The target is a leucine-rich repeat domain-containing protein from Ruminococcus sp.

Target sequence: MDYLIENGVLIKVIDPEPSVIIPDSVRIIGSVAFLGCENITDVVIPKSVISIEKFAFAGCNKIEKITIPDSVKNIDFYAFAGCKNLCEVKILAKEVKINTYAFVDNTRLKHITIQSSISKG

Starting minibinder sequence: GYVEIEIDNEEITKAHKQAAKEVGVDVDDLFKMSESEFKEAARKIKERALKLLKERSPTAYENYKKYLEQ

Every structure and every change in binding described here is a computed prediction, not a measurement.

## Trial 1: H16P

Q: Is the binder expected to gain or lose affinity with H16P, in its first helix?

A: It is expected to lose a great deal, so the starting design remains the template for further edits. H16 hydrogen-bonds to target Y78 and nestles against Y78, Y101 and V104. With proline, the binder cannot be placed reliably on the target. Proline removes that hydrogen bond and probably distorts the helix too.

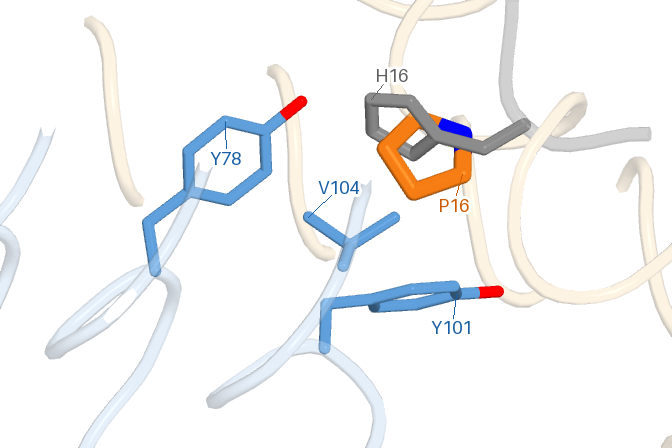
H16P, with the old side chain in gray, the new one in orange and target Y78, Y101 and V104 in blue. These views use one predicted model apiece and draw its polar contacts as dashes; the text goes by what most predictions agree on, which may be fewer bonds.

## Trial 2: T13V and Y67H

Q: Is pairing T13V in helix 1 with Y67H in helix 4 a downgrade from the template?

A: Yes, a large predicted downgrade. T13 hydrogen-bonds to the backbone of target D105, while binder Y67 lies against target I98, F103 and I112. The variant yields no trustworthy bound structure. Valine lacks threonine's hydroxyl, and histidine offers less nonpolar surface than tyrosine, so either edit could be responsible.

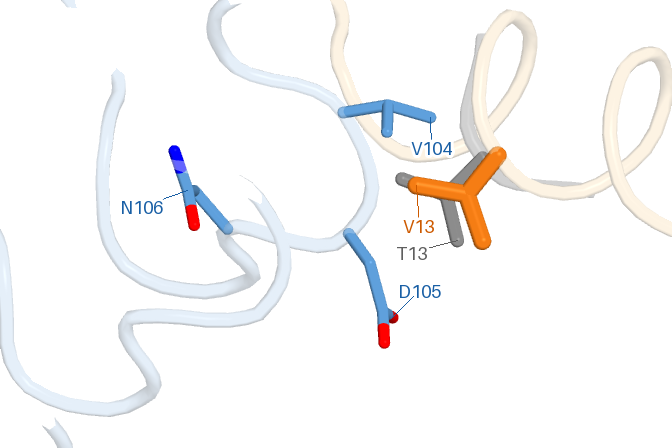
T13V beside target V104, D105 and N106.

## Trial 3: Y2F and I5Y

Q: Is there any predicted binding benefit from Y2F and I5Y, both in the binder's strand?

A: Yes, a predicted benefit, and this becomes the template. Y2 touches target T113 and Q115; F2 keeps these and adds K90, L92 and I114. Y5, like I5, makes a backbone hydrogen bond with target I112 and rests on I114. The new contacts at position 2 are suggestive, but this trial cannot separate the edits.

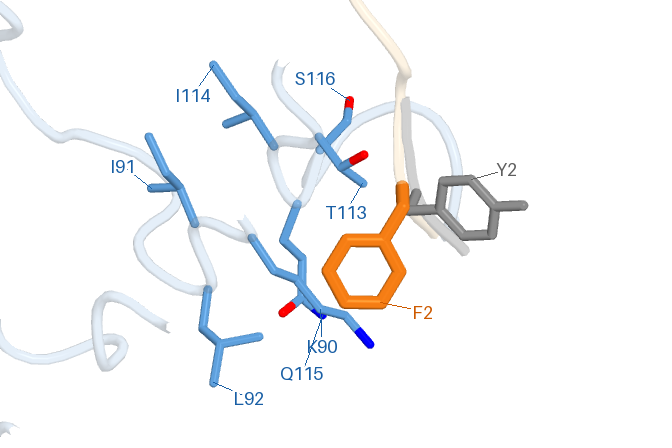
Y2F with target K90, L92, T113, I114 and Q115.

## Trial 4: F31R

Q: Is predicted binding lower or higher after F31R, in helix 2?

A: Essentially the same, and the template keeps F31. Phenylalanine contacts target V32, L35 and F55, and arginine retains L35 and F55. Its long hydrocarbon stem may stand in for much of the ring.

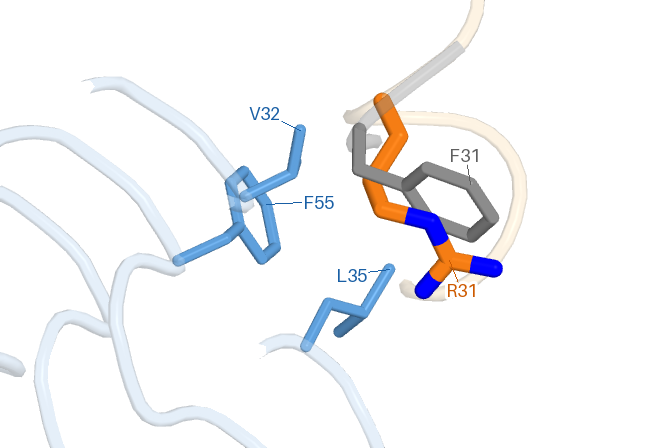
F31R beside target V32, L35 and F55.

## Trial 5: F2S and T13N

Q: Does predicted affinity go up or down with F2S in the strand and T13N in helix 1?

A: It is predicted to drop sharply. S2 only grazes the target strand that F2 covers. N13 still hydrogen-bonds to the backbone of target D105 but no longer fits snugly against it. Binder K17 also loses its salt bridge to D105, and binder N9 its hydrogen bonds to target F103 and D105. With both sites disturbed, neither edit can be singled out.

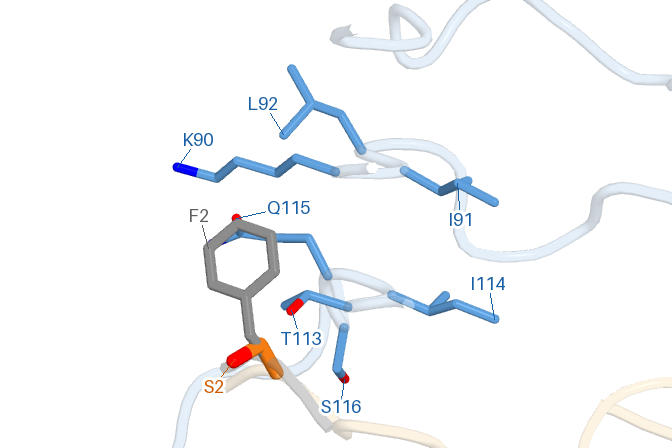
F2S with target K90, L92, T113, I114 and Q115.

## Trial 6: Y67K

Q: Should Y67K, in helix 4, count as a downgrade?

A: Yes, it is a predicted downgrade. In the template, Y67 lies across target I98, I112 and I114, whereas K67 merely brushes I98. A flexible, charged side chain seems a poor cover for this hydrophobic patch.

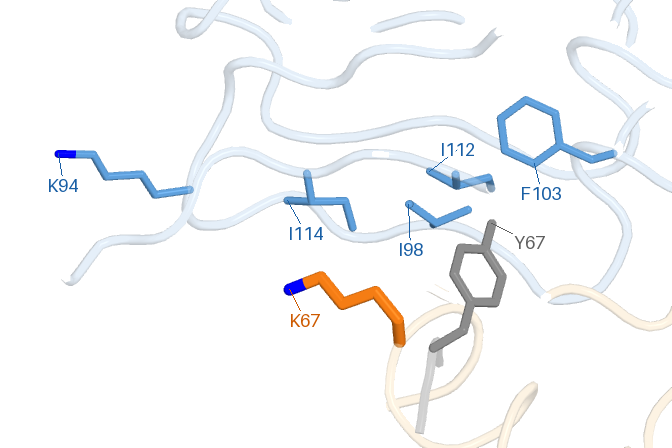
Y67K near target I98, F103, I112 and I114.

## Trial 7: E4N and Y5L

Q: Does modelled binding benefit from the strand edits E4N and Y5L?

A: No, together they are a predicted liability. N4 keeps E4's contact with target H111 and adds a hydrogen bond to T113. L5 preserves the backbone bond to target I112 and the contact with I114. These local contacts do not explain the loss.

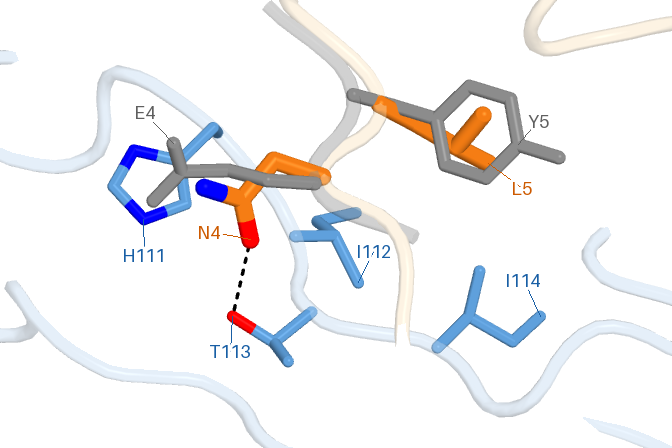
E4N and Y5L along target H111, I112, T113 and I114.

## Trial 8: Y5L

Q: Is modelled binding lower or higher after Y5L alone?

A: Lower, so this edit needs no help from E4N to do harm. Leucine keeps tyrosine's contacts with target I112 and I114, but binder E6 loses touch with target H111, and binder Y67 with target I114. The ring at position 5 may help hold other binder side chains in place.

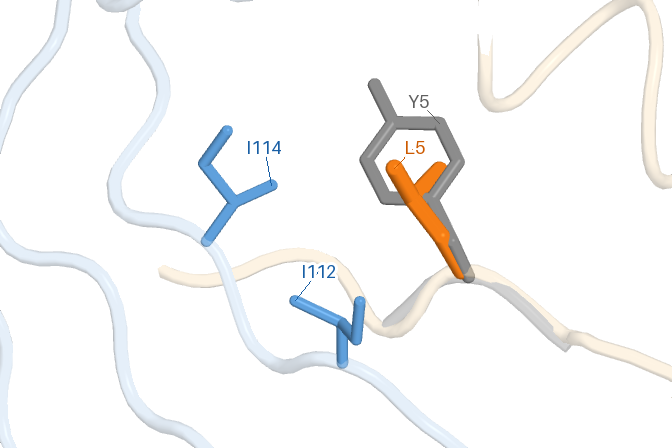
Y5L beside target I112 and I114.

## Trial 9: V3F and H16I

Q: Is affinity expected to rise or fall with V3F in the strand and H16I in helix 1?

A: It is expected to fall steeply. F3 keeps the backbone bond to target I114 and adds contact with S116. I16 still meets target Y101 and V104 but loses Y78, hydrogen bond included. Losing that polar link is a plausible cause, though V3F cannot be cleared.

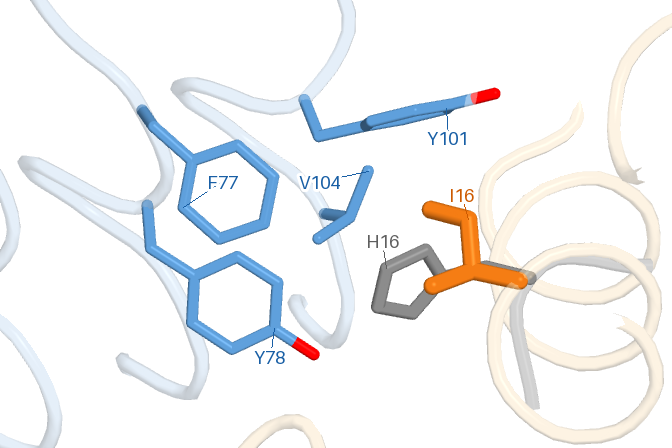
H16I among target F77, Y78, Y101 and V104.

## Trial 10: A49G

Q: Is A49G, in helix 3, a step down from the template?

A: No, it is a large predicted upgrade and becomes the template. Alanine and glycine both only skim target Y101, and binder K46 actually loses its hydrogen bond to target T100 and its contact with Y101. The contacts leave the gain unexplained, and glycine usually destabilizes a helix.

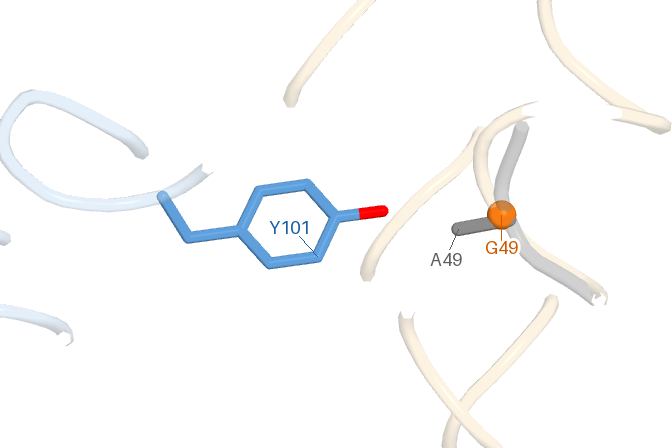
A49G near target Y101.

## Trial 11: L68E

Q: Any computed binding benefit from L68E, in helix 4?

A: None; it is a predicted liability. L68 leans on target T100, and E68 hydrogen-bonds to it instead, while binder Y67 loses contact with target I114. The new bond may not repay the lost packing and the cost of drawing a charge away from water.

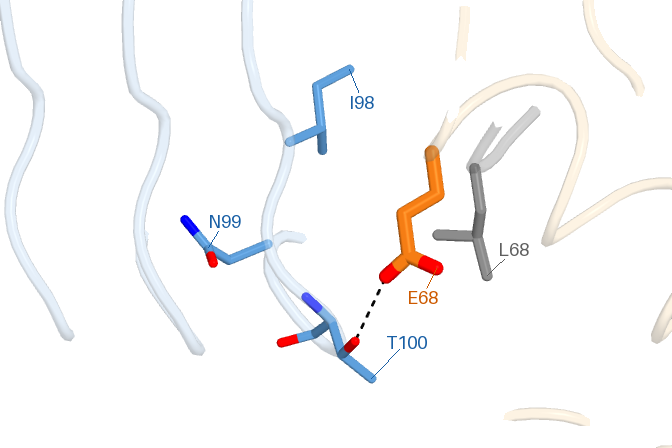
L68E beside target I98, N99 and T100.

## Trial 12: I45L and Y67W

Q: Is computed binding lower or higher with I45L in helix 3 and Y67W in helix 4?

A: Lower. I45 scarcely reaches target Y101, while L45 gains a backbone hydrogen bond to it. W67 keeps target I98 and I112 but trades I114 for F103, and binder Q70 loses I114 as well. Uncovering I114 may be the cost, although neither edit is tested alone.

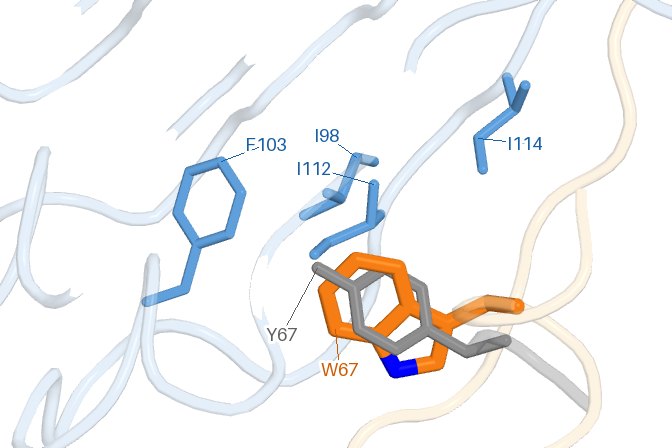
Y67W with target I98, F103, I112 and I114.

## Trial 13: F2W

Q: Is the binder expected to gain or lose affinity with F2W, in its strand?

A: Likely neither; predicted affinity holds, and the template keeps F2. Both rings contact target K90, L92, T113, I114 and Q115, so the larger one finds no new partner.

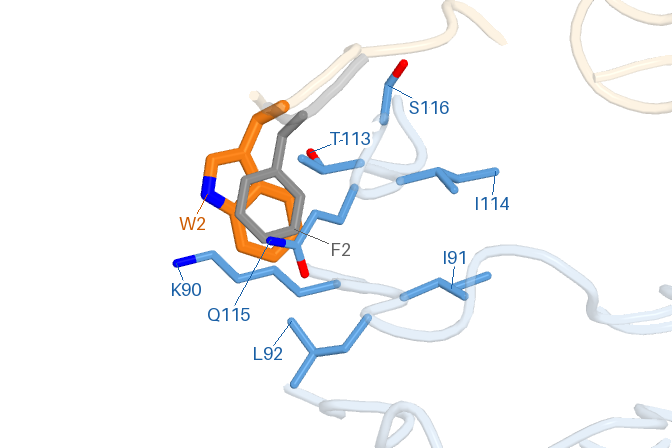
F2W with target K90, L92, T113, I114 and Q115.

## Trial 14: A42I

Q: Should A42I, in helix 3, be considered a downgrade?

A: No, it is a predicted upgrade and becomes the template. A42 touches only target F77, while I42 also reaches Y78 and Y101. Binder F38 gains contact with target Y78 too. The larger hydrophobic side chain probably fills space among these aromatic rings that alanine leaves open.

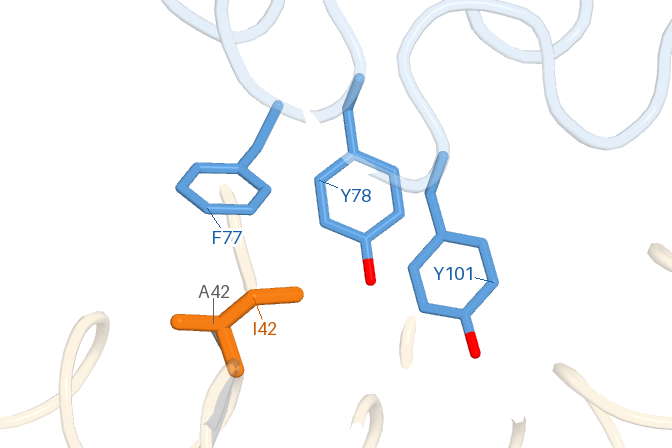
A42I among target F77, Y78 and Y101.

## Trial 15: F2A and E4K

Q: Do the strand edits F2A and E4K bring any modelled binding benefit?

A: No predicted benefit and no harm, so the template stays. A2 gives up F2's broad packing for glancing contacts with the target strand, and K4 rests on target H111 as E4 does. Either the ring matters less than it appears to, or lysine compensates. This raises suspicion of T13N in trial 5 without settling the matter.

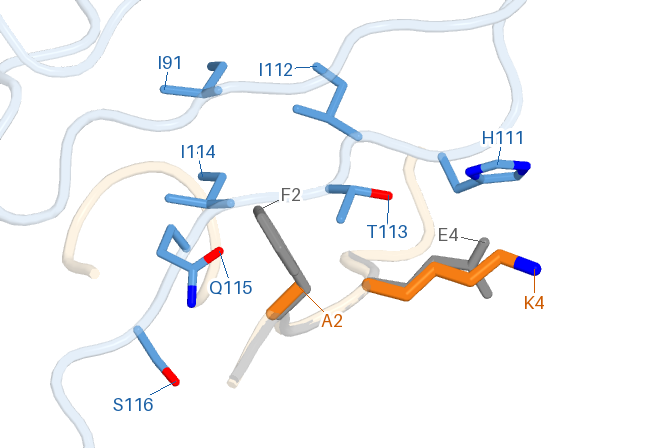
F2A and E4K along target H111, T113, I114, Q115 and S116.

## Trial 16: Y5D

Q: Is predicted binding lower or higher after Y5D, in the strand?

A: Much lower. Y5 makes its backbone bond with target I112, but D5 pairs with I114. The whole strand slips: binder V3 now pairs with target S116 and binder I7 with target I112, while binder F2 leaves target K90 and L92. Aspartate is charged and a poor strand former, which may make the original alignment unfavorable.

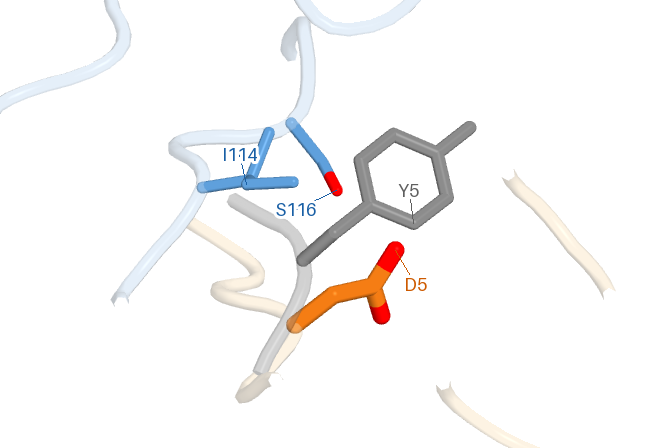
Y5D near target I114 and S116, with the old binder laid onto the new pose.

## What this target wants

The best design comes from trial 14 and carries Y2F, I5Y, A42I and A49G. It is predicted to bind far better than the start, with a confidently modelled interface.

Final sequence: GFVEYEIDNEEITKAHKQAAKEVGVDVDDLFKMSESEFKEAIRKIKERGLKLLKERSPTAYENYKKYLEQ

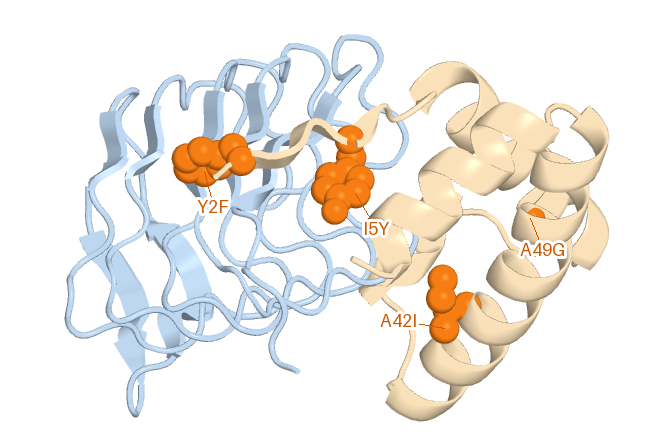
The whole final complex, with the target in pale blue, the binder in pale orange and side chains that differ from the start as orange spheres.

The predictions favor a binder strand whose backbone pairs with the target from K110 to S116. At binder position 5, they prefer tyrosine to leucine and strongly disfavor aspartate. Position 2 is more permissive, accepting phenylalanine, tryptophan or, alongside E4K, alanine. Nearby, they favor binder Y67 over target I98, I112 and I114, and leucine at binder position 68; lysine at 67 and glutamate at 68 are best avoided.

Against the target's aromatic surface of F55, F77, Y78 and Y101, the favored design places hydrophobic L30, F31, F38 and I42. Isoleucine beats alanine at 42, while position 31 tolerates arginine. At 49, glycine is strongly favored over alanine, for reasons the contacts do not reveal.

Finally, the predictions favor keeping the polar contacts of the binder's first helix: N9 and T13 with the target backbone around D105, and H16 with target Y78. Proline at 16 is clearly one to avoid. The other edits at 13 and 16 are tested only in pairs, but each accompanies a large predicted loss of binding.